Engineer: How does the starting antibody Fv sit on its target, a DUF3764 domain-containing protein from a Gammaproteobacteria bacterium?

Target: MTKVIVRVEVEDVEHWKRGFVTHAELFLKQAVTLVYWGVGEENKLAACFETTDIDAFMEVMASPDTAEAMADDGIIEESVEVYVADTIFDPNS

Starting design: VH: QVQLVQSGAEVKKPGSSVKVSCKASGGTLTGKYMHWVRQAPGQGLEWIGRIDRKKGKANYNQKFKGRATITADKSTSTAYMELSSLRSEDTAVYYCARIAGYFTGALHYWGQGTLVTVSS VL: QIQLTQSPSSLSASVGDRVTITCSASSSSSRFYWYQQKPGKAPKAWIYYVSFLQSGVPSRFSGSGSGTDYTLTISSLQPEDFATYYCQQKGSNSRTFGGGTKVEIK

Backbone model:
């Protein structure tokens, strides 16, 4: 189980939300078991993905289908930041 | 197939300007930025700047502010990089480049390069 | 301003050797990349986000690093691997390349 944190900026948060909910097929290909996201100030967003296959996750993220989805959702090019958590500390376990 | 085709080699005198073009064609073009990178003979890569081809806004490496002007023509899918007040150290191969996808962000598509020679 | 220091500037190694090249950044970022360039050719994207190989890059290549220190490793050098390797860090509005490391075969 790997957690991937992705931070992005978008042109319009409401437009992004409408697009984001249409990408369930991509999440299945990425072996995503859970996603949380939040909206911060100045059109900044963060998502935390859980995946059982980090290589599949990264391959799909690098694919043309994902590039098209991100463009359609209004992601600002060059704003993407990615953090892959190899070691997880859960204070409640 | 995404292709970036650049204008041909140029020989310029010190103090003059050069304008290199880069036309994008083929395939599905991802993103809106065109980047410019140069490489002097036997030297490393140097990022000059980029342009948002839809909005026409450019960002520059601080080293080139005041001398470089990056523009785009949406109707012809062509970007331009103009460098003024040329000096001998501006002799380099100039590349245009683009990403393939928003996520990875690596400069994946590169033009063939344009040699600009500055000599008296 | 982001500054990248690559070392060594060049190295010679034999086929089969383990080769490690380093890149030190003036600031920390996971937006860190490697490119391969052969003479007379445009650079090729090679490694993205520190450690992920571009499609088609042989598994003998690896990237690692954290904070300000990053490495590219070739576990068993092959004849086709001699090239110049550049690191790059991507900022919000800019990109910076390292000075490059030329890998030559003895």
């Amino acid at each position: 189980m790997t957690k991937v944190i992705v931070r992005v900026e978008v042109e319009d948060v409401e437009h992004w939300k409408r697009g984001f909910v249409t990408h369930a097929e991509l999440f299945l290909k990425q072996a995503v078991t859970l996603v949380y996201w939040g909206v911060g100030e100045e059109n900044k967003l963060a998502a935390c993905f859980e995946t059982t296959d980090i290589d599949a996750f990264m391959e799909v993220m690098a694919s043309p289908d994902t590039a098209e989805a991100m463009a359609d959702d209004g992601i600002i090019e060059e704003s993407v930041e990615v953090y892959v958590a190899d070691t997880i500390f859960d204070p409640n376990s | 197939q995404v292709q970036l085709v650049q204008s041909g080699a140029e020989v310029k005198k010190p103090g003059s300007s050069v304008k290199v073009s880069c036309k994008a064609s083929g395939g599905t073009l991802t993103g809106k930025y065109m980047h410019w990178v140069r490489q002097a003979p036997g030297q490393g890569l140097e990022w000059i700047g980029r342009i948002d081809r839809k909005k026409g806004k450019a960002n520059y490496n601080q080293k080139f502010k005041g001398r470089a002007t990056i523009t785009a023509d949406k109707s012809t899918s062509t970007a331009y990089m103009e460098l003024s007040s040329l000096r001998s150290e501006d002799t380099a191969v100039y590349y245009c480049a683009r990403i393939a996808g928003y996520f990875t962000g690596a400069l994946h598509y590169w033009g063939q390069g344009t040699l600009v020679t500055v000599s008296s | 301003q982001i500054q990248l220091t690559q070392s060594p500037s060049s190295l010679s190694a034999s086929v089969g050797d383990r080769v490690t090249i380093t890149c030190s950044a003036s600031s920390s970022s996971s937006r860190f990349y490697w490119y391969q360039q052969k003479p007379g050719k445009a650079p090729k994207a090679w490694i993205y986000y520190v450690s992920f190989l571009q499609s088609g890059v042989p598994s003998r290549f690896s990237g690692s690093g954290s904070g300000t220190d990053y490495t590219l490793t070739i576990s068993s050098l092959q004849p086709e691997d001699f090239a110049t390797y550049y690191c790059q860090q991507k900022g919000s509005n800019s990109r910076t390349f390292g000075g490059g490391t030329k890998v030559e075969i003895k």

Analyst: The structures and binding effects all come from computer models, not measurements. HC and LC mark the antibody's heavy and light chains, and numbering runs sequentially along each chain.

The Fv surrounds an acidic pair on the target, Glu77 and Glu78. HC Tyr33 lies against both, while HC Arg50 and LC Arg95 form salt bridges to Glu78. HC Tyr102, HC Phe103 and LC Phe52 cover a hydrophobic surface that includes target Met58, Met61 and Met70. CDR-L1 meets the target strand at Glu81 and Val82.

Engineer: Does LC R31Q give the target a stronger partner than the starting design?

Analyst: Yes, a stronger predicted partner, and it becomes the reference that we build on and compare against. In CDR-L1, the arginine forms a salt bridge with target Glu81 and hydrogen bonds to the backbone of Glu78 and Val80. Glutamine gives these up, stays against Glu81 and bonds to the Val82 backbone, while LC Lys90 picks up the Val80 backbone. That arrangement may suit the strand better.

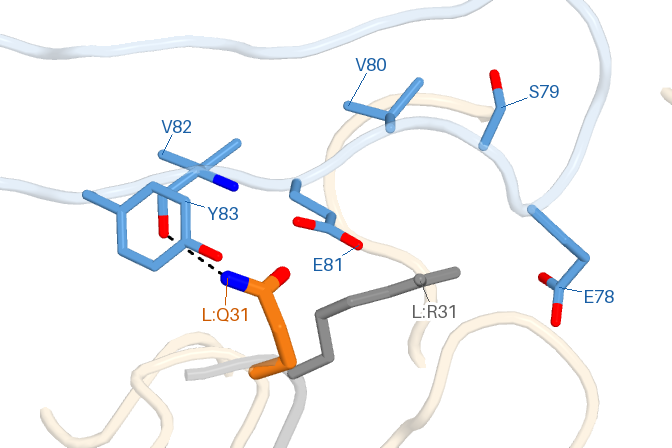
LC R31Q beside target Glu78 to Tyr83, with the old side chain gray, the new one orange and target residues blue. Here and below, any dashes link polar atoms that lie close in one sampled model; the text follows the consensus of the predictions, so the two can differ.

Engineer: What does LC Y49L do to affinity?

Analyst: It leaves predicted affinity about the same, so the reference stands. Leucine in this CDR-L2 position touches target Val82 as tyrosine does, and HC Phe103 adds contacts with target Val6 and Phe57 without evident benefit.

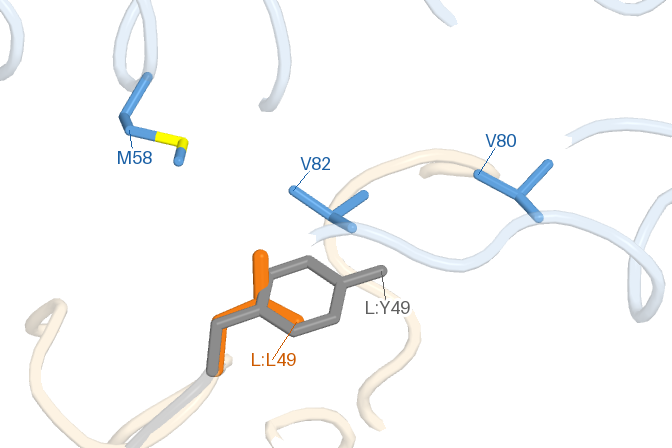
LC Y49L with target Met58, Val80 and Val82.

Engineer: If we make HC Y33A and HC G101Y, do we lose affinity?

Analyst: No, modelled affinity is kept, though neither mutation is carried forward. Alanine in CDR-H1 retains the backbone hydrogen bond to target Glu77 but loses the ring's packing against Glu77 and Glu78. The new CDR-H3 tyrosine reaches target Ala62, Ser63 and Pro64. A loss and a gain may cancel, but their effects cannot be separated here.

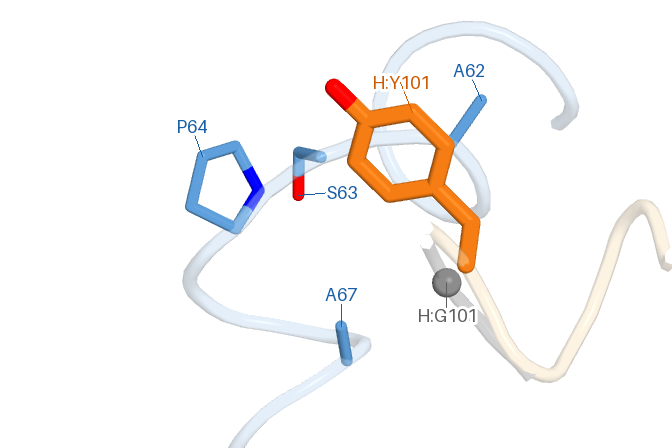
HC G101Y with target Ala62, Ser63, Pro64 and Ala67.

Engineer: Should LC F52I be avoided?

Analyst: Yes, predicted binding drops. This CDR-L2 phenylalanine spans target Ile54, Met58 and Val84, whereas isoleucine reaches only Val84. HC Phe103 also shifts off Met58. The patch seems to need the ring's reach, so phenylalanine stays.

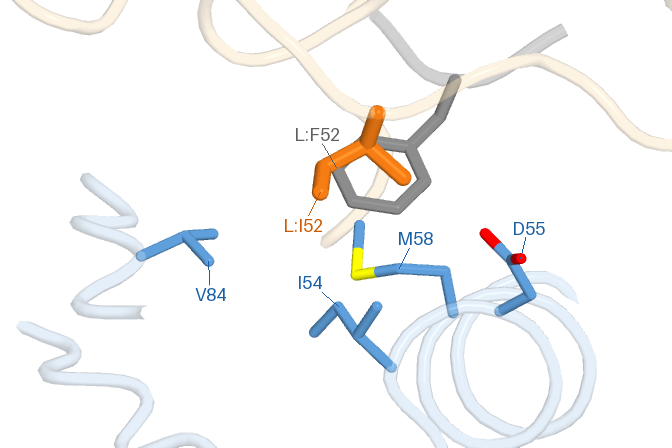
LC F52I with target Ile54, Met58 and Val84.

Engineer: Do HC F103Y and LC Y48D make a stronger partner than the reference?

Analyst: No, a far weaker one is predicted. In the reference, HC Phe103 sits among target Met58, Met61, Met70 and Val82, and the framework residue LC Tyr48 grazes Met58 and Ala62. The mutant cannot be placed reliably, so its contacts are unknown. Adding a hydroxyl and a charge near hydrophobic surface may be costly, but this design cannot apportion the blame.

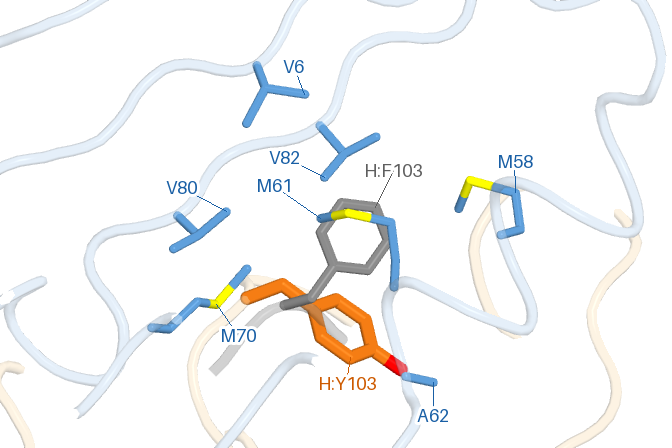
HC F103Y with target Met58, Met61, Met70 and Val82.

Engineer: What do LC S30N and LC Q31N do to affinity?

Analyst: They reduce it in the prediction, and both are set aside. LC Asn30 keeps serine's bond to the target Val82 backbone and its contact with Tyr83. LC Asn31, however, loses glutamine's Val82 bond and hardly reaches Glu81. Being one carbon shorter is a plausible cause, though that change is not isolated.

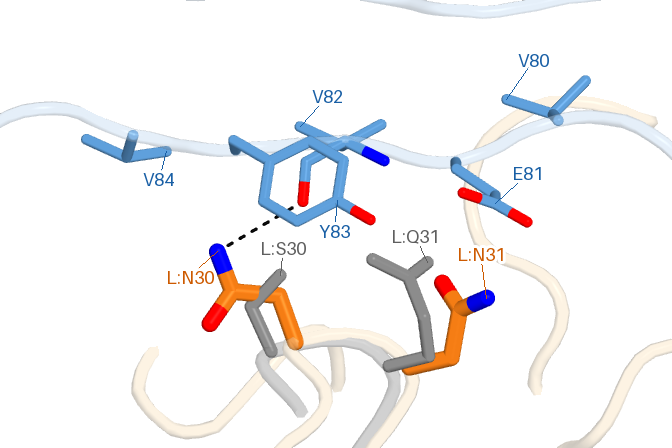
LC S30N and Q31N along target Val80 to Val84.

Engineer: If we make LC Q31Y, do we lose affinity?

Analyst: Yes, predicted affinity falls sharply. Glutamine fits against target Glu81 and bonds to the Val82 backbone, while the tyrosine design has no trustworthy bound structure to compare. The ring may be too bulky beside the strand.

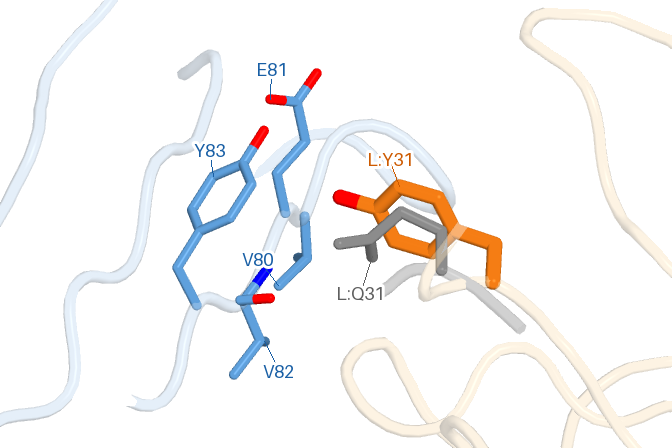
LC Q31Y along target Val80 to Tyr83.

Engineer: Should HC G105Q be avoided?

Analyst: No, it boosts predicted binding and joins the reference. Glycine at this CDR-H3 position makes no lasting target contact. Glutamine hydrogen bonds to the backbone of target Glu77 and rests on Val80, and HC His35 gains a bond to Glu78. These additions apparently outweigh two losses: HC Tyr102's contact with target Ile76 and LC Lys90's bond to Val80.

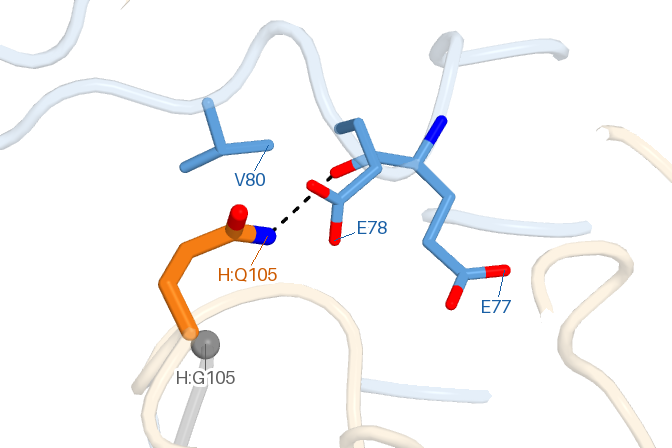
HC G105Q with target Glu77, Glu78 and Val80.

Engineer: Does combining LC Y49S and LC K90Y give a stronger partner?

Analyst: No, a much weaker one in the model, so neither is kept. In the reference, LC Tyr49 covers target Val82, and LC Lys90 in CDR-L3 lies against Glu78 and bonds to its backbone. The mutant's placement is too uncertain to read. Shrinking one side chain could remove packing, and swapping lysine for a ring could disturb the acidic site.

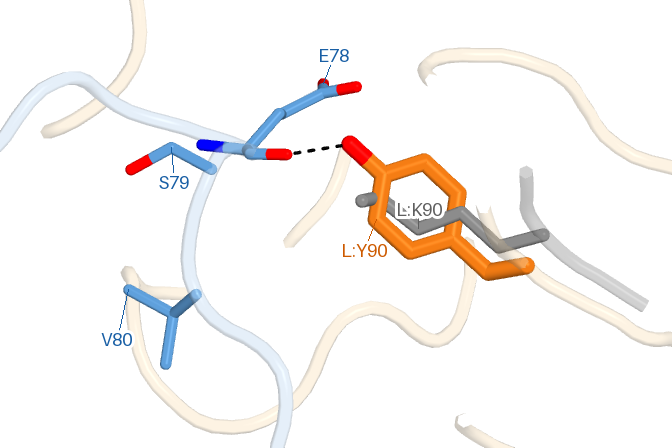
LC K90Y with target Glu78, Ser79 and Val80.

Engineer: What does HC T104R do to affinity?

Analyst: It reduces computed affinity, so threonine stays in CDR-H3. Both side chains touch target Ala62, but arginine finds no salt bridge, and HC Gln105 loses its contact with target Val80. The larger residue may unsettle its neighbor.

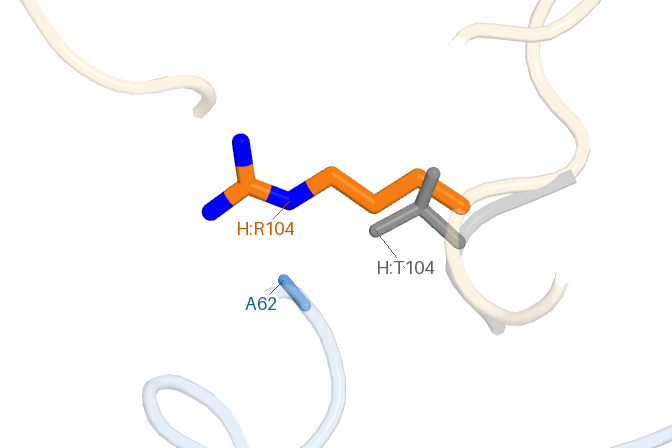
HC T104R beside target Ala62.

Engineer: If we make HC K32D and HC I99L, do we lose affinity?

Analyst: No, we gain predicted affinity, and both enter the reference. Aspartate in CDR-H1 gives up lysine's salt bridge to target Glu11 but keeps the backbone bond to Glu77. Leucine in CDR-H3 meets Glu77 as isoleucine does, and HC His35 now packs against Glu78. A subtly better fit is possible, but the contacts do not clearly explain the gain or single out either mutation.

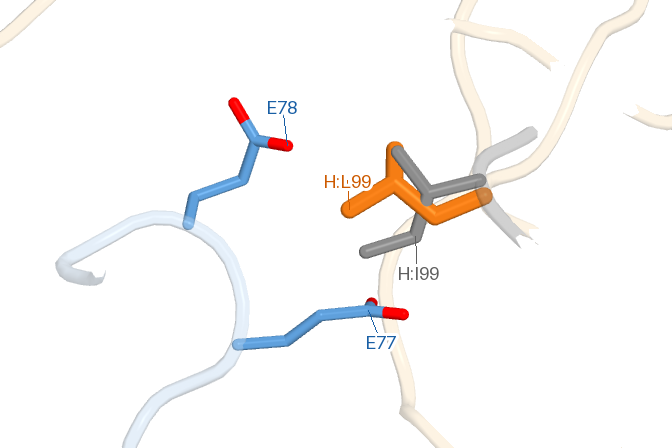
HC I99L with target Glu77 and Glu78.

Engineer: Should HC F103Y on its own be avoided?

Analyst: Yes, modelled binding drops. Either ring contacts target Met58, Met61 and Val82, so lost contacts are not the explanation. Tyrosine probably pays for bringing a hydroxyl into hydrophobic surroundings without a hydrogen bond to the target.

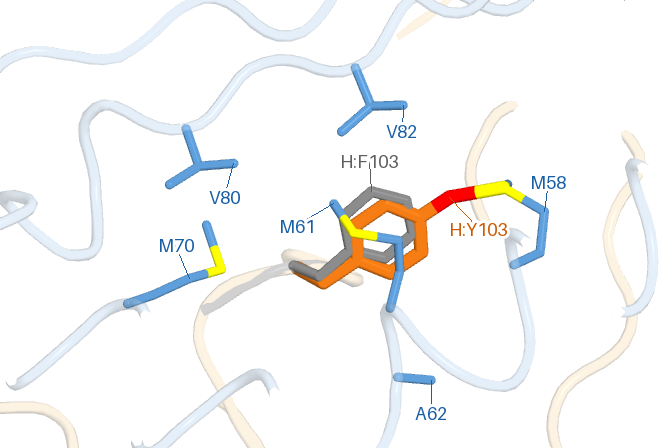
HC F103Y among target Met58, Met61, Met70 and Val82.

Engineer: Does HC D32H give the target a stronger partner?

Analyst: No, an equivalent one is predicted, and aspartate stays. Both residues bond to target Glu77 through the backbone, which suggests that the negative charge is not essential here.

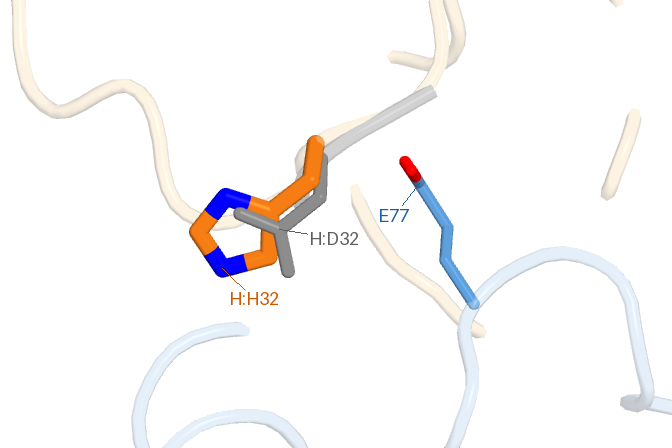
HC D32H beside target Glu77.

Engineer: What does HC Y102N do to affinity?

Analyst: It is expected to reduce it. This CDR-H3 tyrosine lies across target Met70, Ala71, Ile75 and Glu77. Asparagine moves to Met61, Ala62, Thr66 and Ala67 and bonds to the Ala62 backbone, while HC Phe103 leaves target Met58 and HC Lys55 loses a salt bridge to Glu11. The new contacts seem a poor exchange for the ring, which is retained.

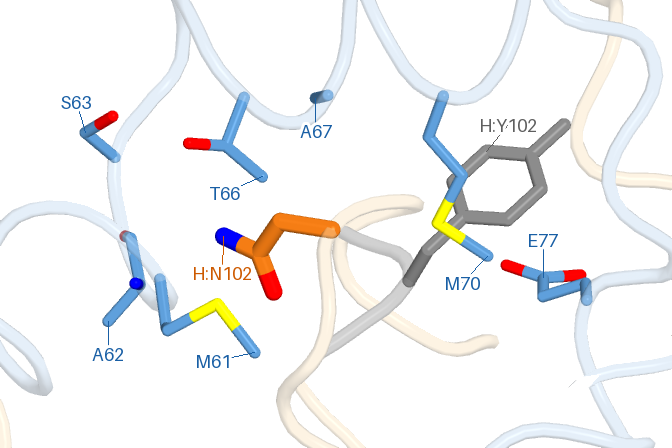
HC Y102N with target Met61, Ala62, Thr66, Ala67, Met70 and Glu77.

Engineer: If we make HC Q105R, do we lose affinity?

Analyst: Yes, computed affinity falls steeply. Arginine keeps glutamine's bond to the target Glu77 backbone and its Val80 contact, and even adds a salt bridge to Glu78. However, HC His35 no longer packs against Glu78, and the bridge from HC Lys55 to target Glu11 goes. Glu78 already has positive partners, so another may crowd the site, though the contacts hardly account for so large a drop.

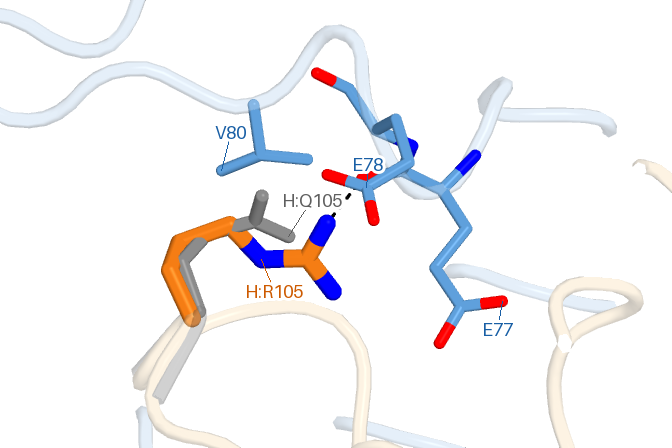
HC Q105R with target Glu77, Glu78 and Val80.

Engineer: Should LC Q31R be avoided?

Analyst: Yes, predicted binding drops with the starting residue restored. Arginine regains the salt bridge to target Glu81, but both LC position 31 and LC Ser30 lose their bonds to the Val82 backbone. Backbone bonding again appears to serve better than charge pairing here, and glutamine stays.

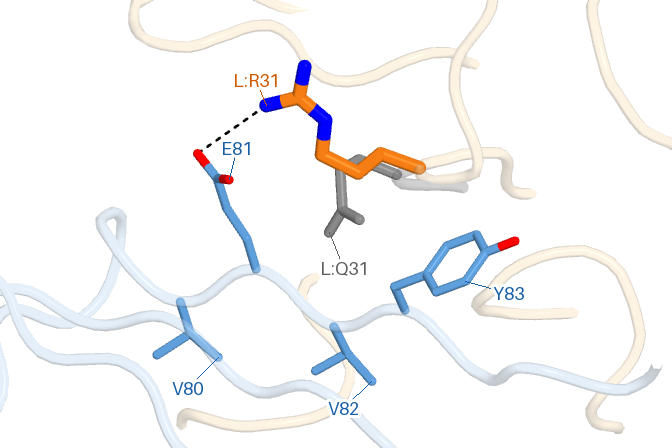
LC Q31R along target Val80 to Tyr83.

Engineer: Does LC S30R make a stronger partner than the reference?

Analyst: No, an equivalent one in the model, so it is not adopted. Arginine loses serine's bond to the target Val82 backbone and only brushes Tyr83 and Asp86. That bond seems dispensable, at least with LC Gln31 present.

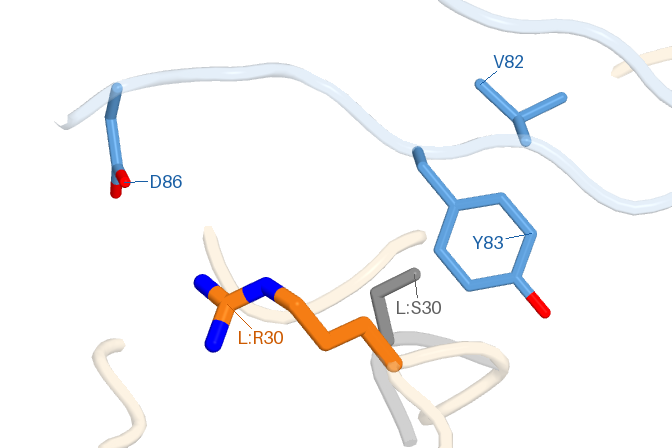
LC S30R with target Val82, Tyr83 and Asp86.

Engineer: What does LC Y49M do to affinity?

Analyst: It reduces predicted affinity, and tyrosine stays. Methionine still touches target Val82, and HC Phe103 adds a contact with target Phe57, so the contacts leave the loss unexplained. Since leucine is tolerated in an earlier reference, methionine's flexibility is a likelier cause than the missing ring.

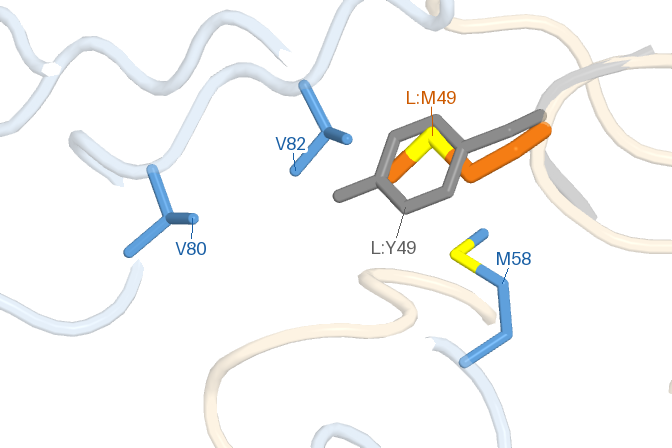
LC Y49M with target Met58, Val80 and Val82.

Engineer: Which design is best overall?

Analyst: The one carrying LC R31Q with HC K32D, I99L and G105Q. It is predicted to bind far better than the start, and its interface is modelled with confidence.

Final design: VH: QVQLVQSGAEVKKPGSSVKVSCKASGGTLTGDYMHWVRQAPGQGLEWIGRIDRKKGKANYNQKFKGRATITADKSTSTAYMELSSLRSEDTAVYYCARLAGYFTQALHYWGQGTLVTVSS VL: QIQLTQSPSSLSASVGDRVTITCSASSSSSQFYWYQQKPGKAPKAWIYYVSFLQSGVPSRFSGSGSGTDYTLTISSLQPEDFATYYCQQKGSNSRTFGGGTKVEIK

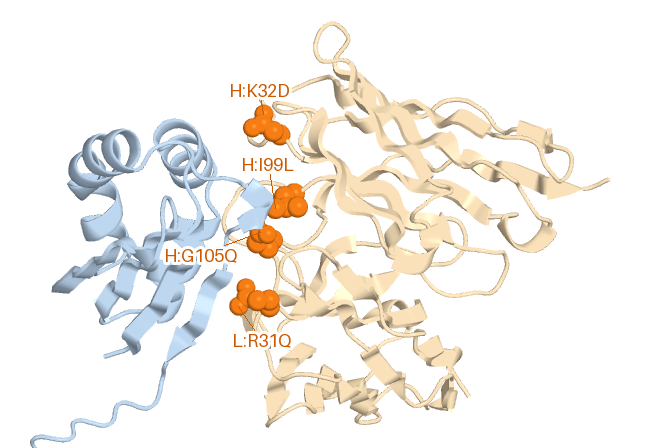
The whole final complex, with the target pale blue, the binder pale orange and side chains that differ from the start as orange spheres.

Engineer: What does this target want from a binder?

Analyst: The predictions favor aromatic cover for its hydrophobic surface: HC Tyr102 over target Met70 and Ile75, HC Phe103 against Met58, Met61 and Val82, and LC Phe52 across Ile54, Met58 and Val84. They also favor glutamine at LC 31 and HC 105, where a neutral amide reaches the target backbone at Val82 and Glu77 respectively.

Around target Glu78, the favored design keeps HC His35, HC Arg50, LC Lys90 and LC Arg95. HC Asp32 and Leu99 are supported only as a pair. There is some latitude, since HC 32 accepts histidine, LC 30 arginine and LC 49 leucine.

The predictions argue against trading the rings at HC 102 and LC 52 for smaller side chains, adding a hydroxyl at HC 103, or placing tyrosine at LC 31 or methionine at LC 49. Although the site is acidic, they also disfavor arginine at LC 31, HC 104 and HC 105, even where it makes a salt bridge.